Mutating a minibinder against MobI(A/C)

A tryptophan on a β-strand, flanked by a glutamate and a lysine, marks the binding site studied here. The target is the conjugative transfer protein MobI(A/C) from Ectothiorhodospira, or possibly one domain of it. Every structure and binding effect below is predicted by computation, and none is measured.

Target: MYDTQNRLKVNGFAGDLISIMNIRMDELAWDATMAAEEFMRQAYASREQRPQSWFRHAVRVRRGNSESSAVYIEWLKMEWKLTSKGRKYVGKHVKKGPTTRYPASRFSPVDSREANLIEYYEDYFELIREQVTLIGDIRRAMAPRLKRLSNWKWPELEPDIY

Starting binder, 93 residues: MSRKEIAEEAVEEAIEEIREELGLDLVIKVIVYEDEDGSLSIPFGSSDDLSMEQLDEIFLILASKVLEALGLTPEDSDSVGFAPFPFSEEDLQ

Here is the predicted structure of the unmutated complex.
Amino acid sequence: MYDTQNRLKVNGFAGDLISIMNIRMDELAWDATMAAEEFMRQAYASREQRPQSWFRHAVRVRRGNSESSAVYIEWLKMEWKLTSKGRKYVGKHVKKGPTTRYPASRFSPVDSREANLIEYYEDYFELIREQVTLIGDIRRAMAPRLKRLSNWKWPELEPDIY
Amino acid sequence: MSRKEIAEEAVEEAIEEIREELGLDLVIKVIVYEDEDGSLSIPFGSSDDLSMEQLDEIFLILASKVLEALGLTPEDSDSVGFAPFPFSEEDLQ
């Protein structure tokens, strides 16, 4: 008996689209990671050159669950905190909001050099997040169709009790 | 008084102590910001270069004074954070 999973596997068009989107997501993750690492390299260089020039922010890239593997580009605010064990360097998530870009007001207070770098990289990250969103929109539009195809009982006459 | 205002008063006292302890003839700027989550964020620095040792000493004085004024202990200090900040001479105006 030909099962519904095998029907989905032989749907070459849907499979090709998913493969293309997965490849694109991997490219976006690479691009985001390279940019985030460059921001962090400049933050390290600033700190090493002049201790007072610590960047207030850090950026990191992560991947979502295995099904979507979506790219998330996240900013942290870095602070010194006095604890019972002395000074600690601690990060907390910057609140993004609903759009594909962090508003500039989320990064206050920063000096002008850091502010300019954040804006430069946020321009690039916004472009990446827009593409991640596009891929997500396409996947969500496809999901009910793919489910319907996987449940298709083409080779059998079904009783009318389903 | 708001927590921000209490912290600002503590900062003014801390600056006097910093001048006494370090013997600095530097203009030290400290700004108290309140973040959206209600926590305090306190950049500090000077237009002059400060060593890491100087920044640590300034931090300890600032943090001790601010936490004391807010009635907080180091175990209870998550709502207050500090950061070195490269103030320019224009920022010190």

The tryptophan is target W80. The binder pairs its third strand with it and lays its second helix alongside. Each mutant is compared with the working design, the best so far. Mutated residues always belong to the binder, and the partners they contact belong to the target.

The first mutant combines G81->W, at a third-strand glycine that grazes target E79, W80 and K81, with F85->H, at a loop residue resting on V110 and D111. Predicted affinity falls. The histidine keeps those partners and the tryptophan lies against E79, K81 and K92, but binder D35 loses its salt bridges to K77 and K92. The bulky ring may disturb that charged patch.

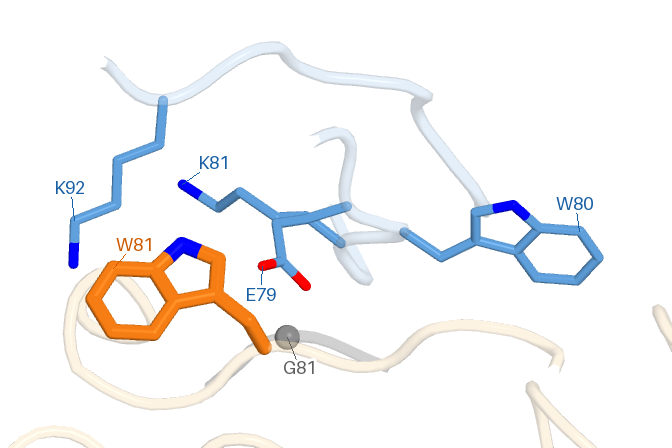
G81->W beside target E79, W80, K81 and K92, with the old side chain gray, the new one orange and target residues blue. Dashes in these pictures mark polar contacts in a single prediction; the discussion ignores those that don't recur across predictions.

A83->S changes a third-strand alanine lying against target R56, and F85->Y adds a hydroxyl to the ring on V110 and D111. The pair scores level with the working design. The serine hydrogen-bonds to R56, and the tyrosine to the backbone of V110 and D111. Binder S41 loses its own bond to R56, which may offset these additions.

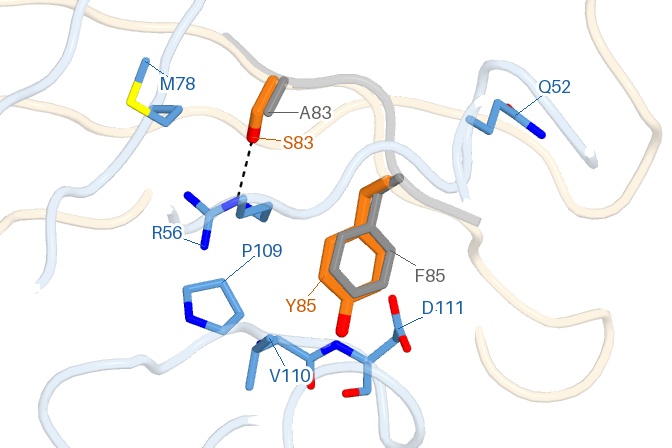
F85->Y and A83->S with target R56, M78, P109, V110 and D111.

In the second helix, D56->S removes a salt bridge to target R87, while S64->F enlarges a residue that brushes L82. The predicted loss is large. Neither new side chain holds a steady contact, and the binder shifts position. The missing charge pair or the added bulk could be responsible.

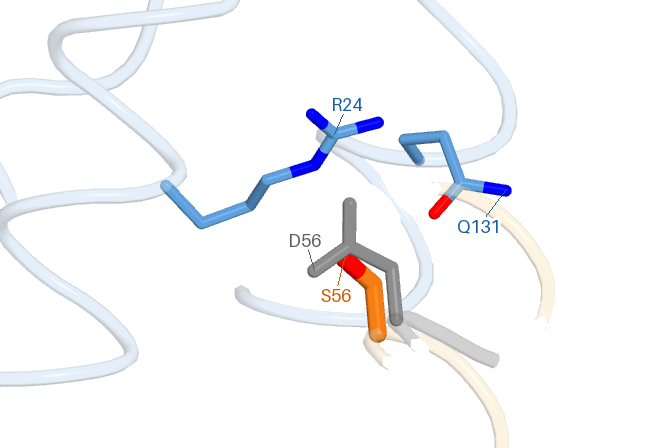
D56->S with target R24 and Q131, the old binder overlaid on the new pose.

L55->V shortens a second-helix leucine packed against target P51, Q52 and W80, and F59->D replaces its neighbor on W80, K81, L82 and R87. This mutant scores far below the working design and cannot be placed reliably on the target. Less nonpolar surface and a new charge probably undermine the packing around W80.

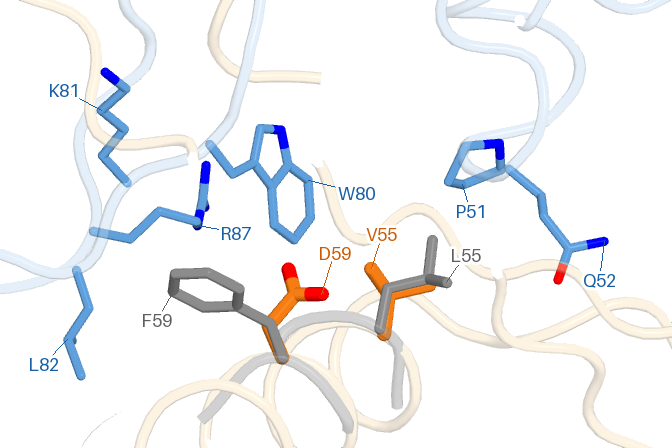
F59->D and L55->V overlaid on the earlier pose, near target P51, Q52, W80, L82 and R87.

L55->F and F85->W enlarge the leucine on target P51, Q52 and W80 and the ring on V110 and D111. Predicted affinity is lower. F55 keeps P51 and W80 but loses Q52, while W85 leaves its former partners and only skims Q52. One or both rings may be too large for their sites.

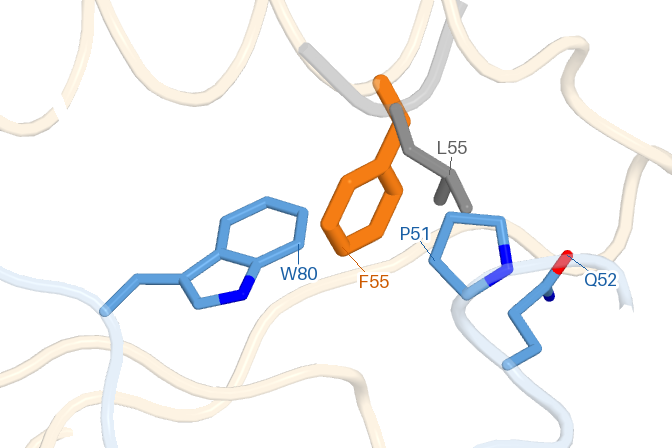
L55->F with target P51, Q52 and W80.

P43->V replaces a second-strand proline resting on target P109, together with A83->S beside R56. The result is a predicted gain, and both mutations enter the working design. V43 packs against R56, and S83 hydrogen-bonds to it as binder S41 lets go. Valine generally suits a strand better than proline, and the serine brought no gain alongside F85->Y, so the valine may matter more, although neither is tested alone.

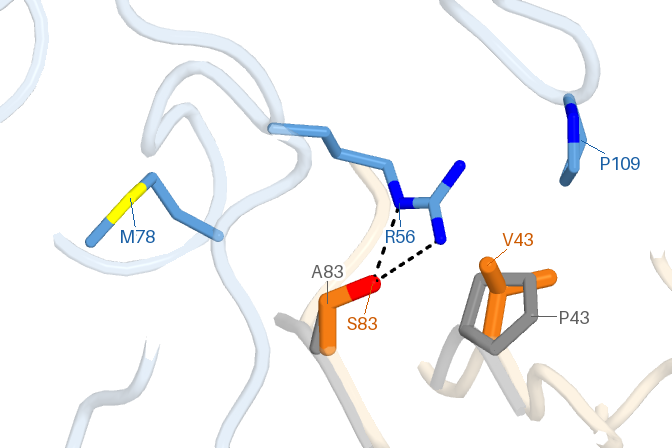
A83->S and P43->V with target R56, M78 and P109.

L55->H alters the leucine on target P51, Q52 and W80, and F82->K alters the third-strand residue whose backbone pairs with W80. Predicted affinity falls sharply, with no dependable binding pose. Two polar side chains near the tryptophan plausibly disrupt the nonpolar packing that supports the paired strands.

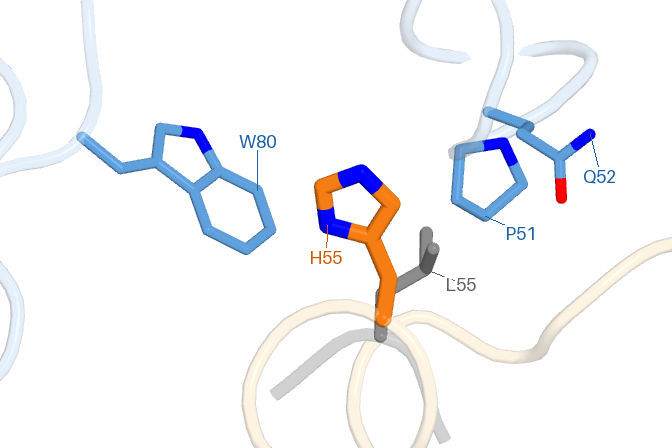
L55->H overlaid on the earlier pose, near target P51, Q52 and W80.

F44->W enlarges a second-strand ring touching target W80, and M52->L changes a second-helix residue lying on W54 and W80. Predicted affinity is essentially unchanged, and the working design stays. W44 still meets W80, while L52 only brushes P51, W54 and W80. These positions seem to allow some exchange among nonpolar residues.

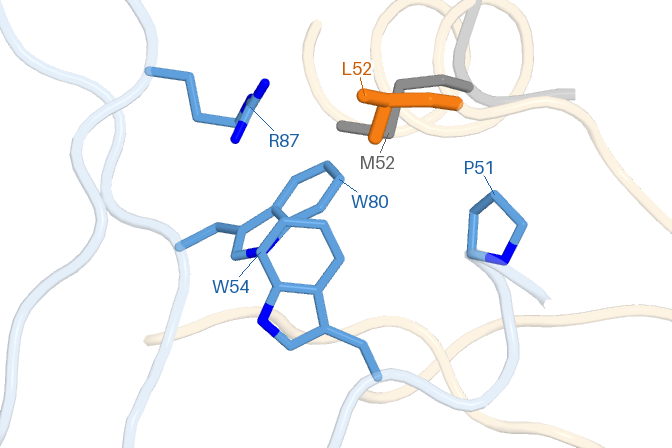
M52->L with target P51, W54, W80 and R87.

On the third strand, V80->M replaces a valine in marginal contact with target K81, and P84->M replaces a proline set against Q52 and W80. A large predicted loss follows. M80 gains a backbone hydrogen bond to K81, but M84 retains only W80. Binder F44 also loses W80, and binder S46 and L50 lose Q52, suggesting that the long side chains unsettle the surrounding fit.

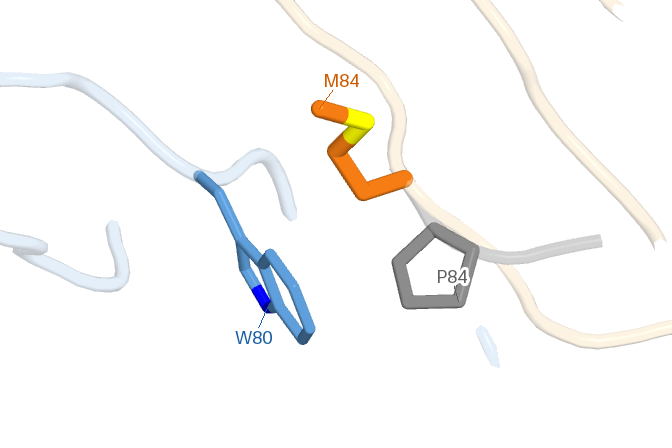
P84->M with target W80, the old binder overlaid on the new pose.

D48->A and D49->E change a loop where the first aspartate lightly touches target R50 and Q52 and the second forms a salt bridge with R50. There is no clear predicted gain or loss, so neither is kept. A48 hydrogen-bonds to Q52 through its backbone, and E49 simply rests against R50. That salt bridge appears dispensable.

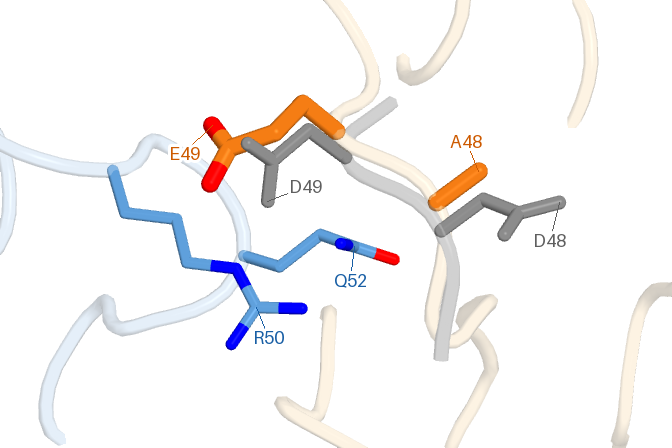
D48->A and D49->E with target R50 and Q52.

S46->L changes a loop serine whose backbone bonds to target Q52, and F82->H changes the residue paired with W80. The mutant scores well below the working design, a large drop that leaves its placement uncertain. Both original bonds use the backbone, so the damage may be indirect, through an altered loop shape or poorer packing beneath the strand.

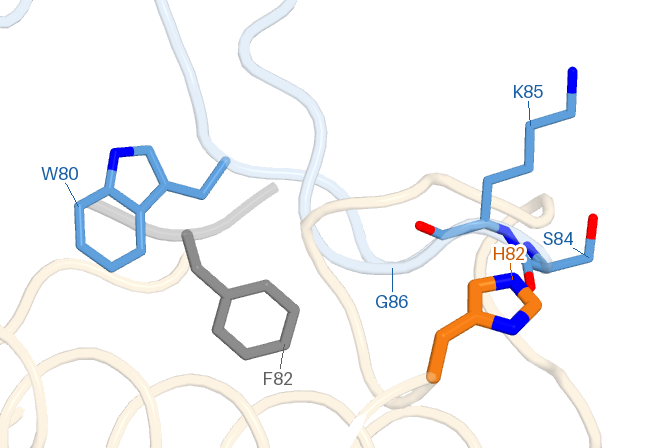
F82->H overlaid on the earlier pose, near target W80, S84, K85 and G86.

D49->W removes the salt bridge to target R50, and P74->Q replaces a loop proline on T83 and S84. Predicted affinity holds roughly steady, and the working design is retained. W49 lies on R50 and P51, Q74 adds L82, and binder Y33 gains hydrogen bonds to R56 and K77. The extra contacts bring no net benefit, perhaps because the loop sites are peripheral.

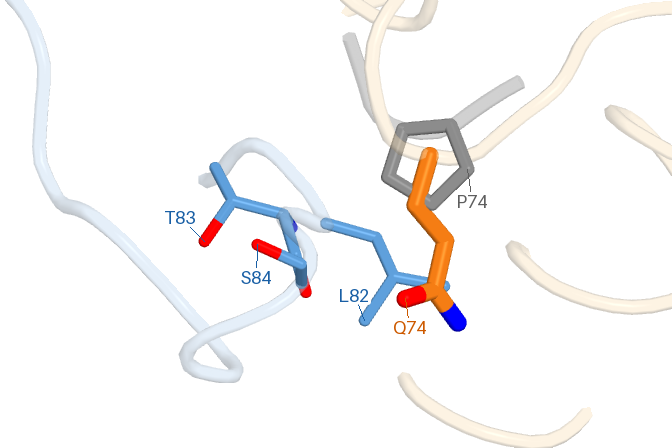
P74->Q with target L82, T83 and S84.

V80->D puts a charge at the valine that grazes target K81, while F85->Y modifies a ring now packed on R56, P109, V110 and D111. Predicted affinity is much lower, and no credible pose emerges. Since the tyrosine was tolerated earlier, the aspartate is the likelier cause, being poorly suited to a strand and costly to bury.

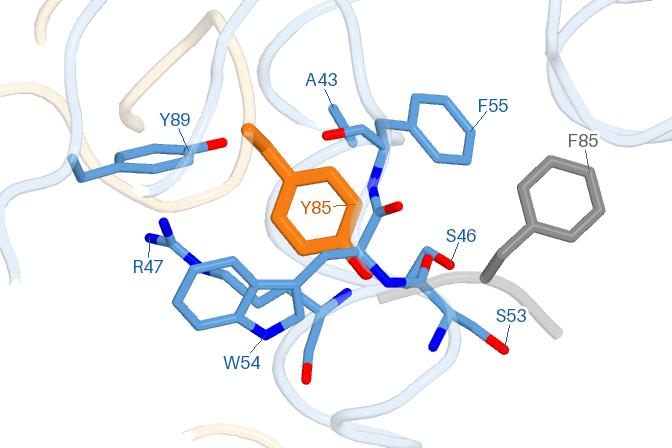
F85->Y overlaid on the earlier pose, near target R47, S53, W54, F55 and Y89.

E13->K reverses a first-helix charge that has no stable partner on the target, and it accompanies F85->Y at the ring on R56, P109, V110 and D111. Predicted affinity rises, making this the working design. Y85 packs on V110 and D111 and hydrogen-bonds to their backbone, while K13 stays out of contact. Those bonds may help, but they also formed in an earlier mutant without a gain, so contacts alone do not explain the result.

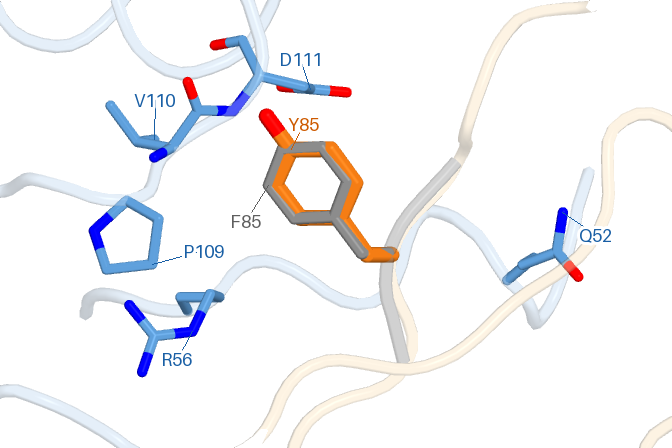
F85->Y with target Q52, R56, P109, V110 and D111.

D37->P removes a loop salt bridge to target K92, and F82->W enlarges the residue paired with W80. This mutant scores below the working design. W82 preserves the backbone pairing and adds packing on W80, but P37 has no lasting contact and binder S41 trades K77 for R56. Losing the charge pair or stiffening the loop may outweigh the added packing.

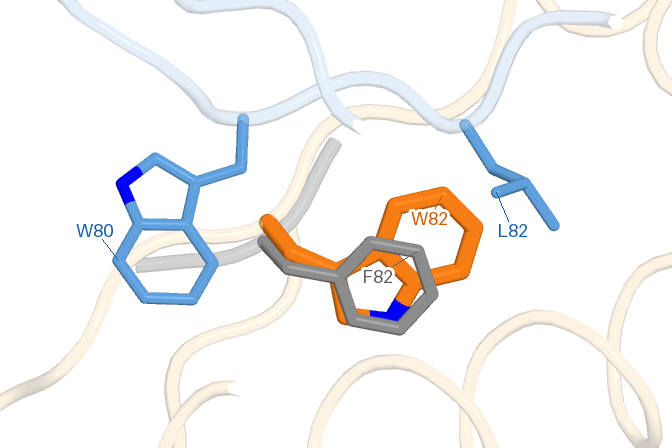
F82->W with target W80 and L82.

G81->F adds a ring at the glycine next to target E79, W80 and K81, and F87->M replaces a residue that skims R50 and Q52. Predicted affinity falls steeply. F81 reaches E79, K81, V90 and K92, while M87 makes no steady contact. Binder S41, D49 and D78 lose polar links to K77, R50 and K81, respectively. As with tryptophan, bulk at position 81 seems to displace other interactions.

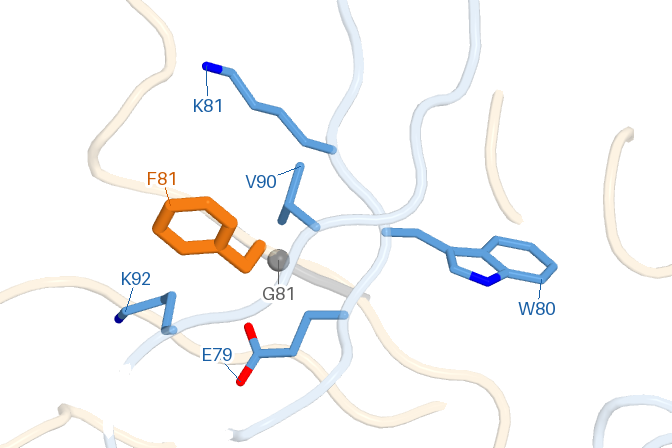
G81->F with target E79, W80, K81, V90 and K92.

Y85->F removes the hydroxyl bonded to the backbone of target V110 and D111, and P86->L replaces a loop proline on Q52, S53 and D111. The pair gives a predicted gain and is carried forward. F85 packs on R56, P109 and V110, and both new residues hydrogen-bond to Q52 through their backbones. Binder E36 gains a salt bridge to R106 as D49 loses its bridge to R50. Leucine has a backbone NH that proline lacks, which may enable its pairing with Q52.

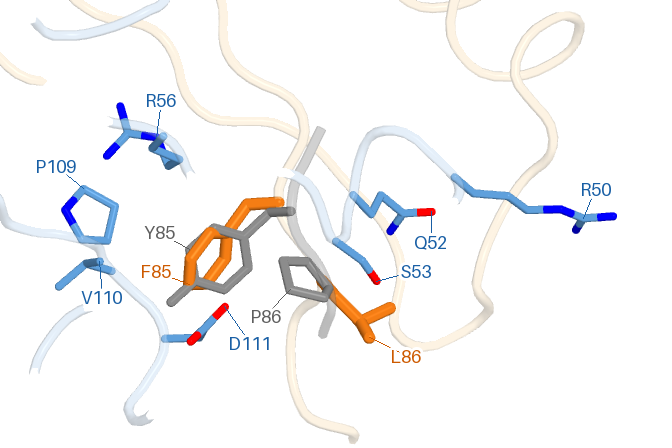
Y85->F and P86->L with target Q52, R56, P109, V110 and D111.

L50->F changes a loop leucine that packs on and backbone-bonds to target Q52, and L55->R changes the leucine on P51, Q52 and W80. Predicted affinity is far lower. R55 hydrogen-bonds to the backbone of P51 and Q52, but F50 scarcely reaches Q52, and binder S46 and D48 lose their bonds to it. The larger side chains probably pry this loop away.

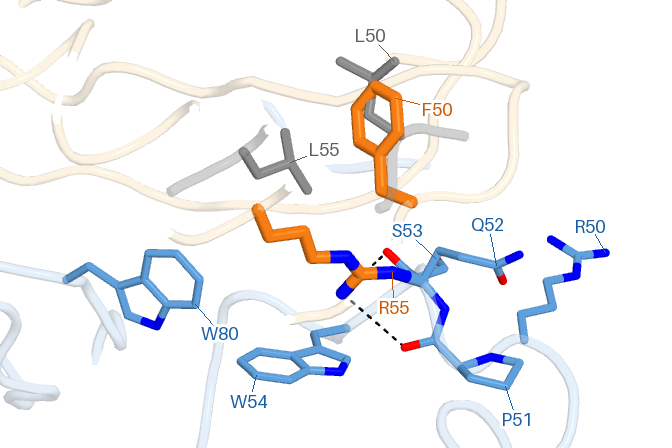
L55->R and L50->F with target R50, P51, Q52, W54 and W80.

The best design overall carries E13->K, P43->V, A83->S and P86->L, with position 85 back at phenylalanine. It scores far above the starting binder, and its interface is predicted with confidence.

Final binder: MSRKEIAEEAVEKAIEEIREELGLDLVIKVIVYEDEDGSLSIVFGSSDDLSMEQLDEIFLILASKVLEALGLTPEDSDSVGFSPFLFSEEDLQ

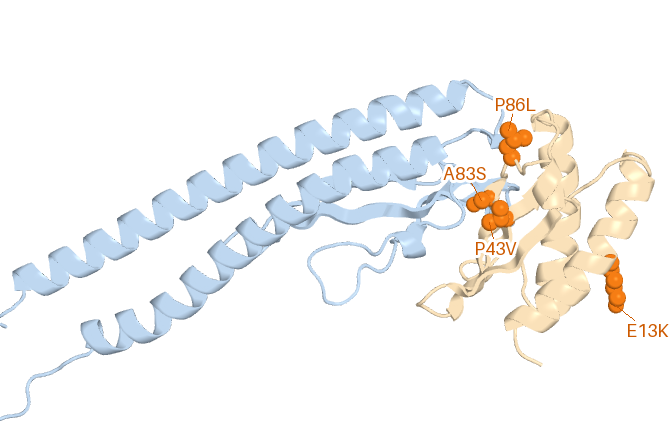
The final complex, with the target pale blue, the binder pale orange and side chains that differ from the start as orange spheres.

The predictions favor a nonpolar surround for target W80, supplied by binder F44, M52, L55, F59 and P84, with backbone pairing from F82. Target Q52 is best met by backbone hydrogen bonds from binder positions 46, 48, 50, 85 and 86, with leucine preferred to proline at 86. Around target R56 and P109, the favored combination is valine at 43, serine at 83 and phenylalanine at 85, where tyrosine also features in a gain. Acidic binder residues at 35, 36, 37 and 56 complement target K77, K92, R106 and R87, while positions 48, 49 and 74 tolerate change.

The predictions disfavor replacing binder L55 or V80, placing large rings at G81, and putting polar side chains at F59 or F82. Because the mutations come in pairs, these preferences remain inferences. Added side-chain contacts repeatedly bring no predicted gain when existing polar links are lost.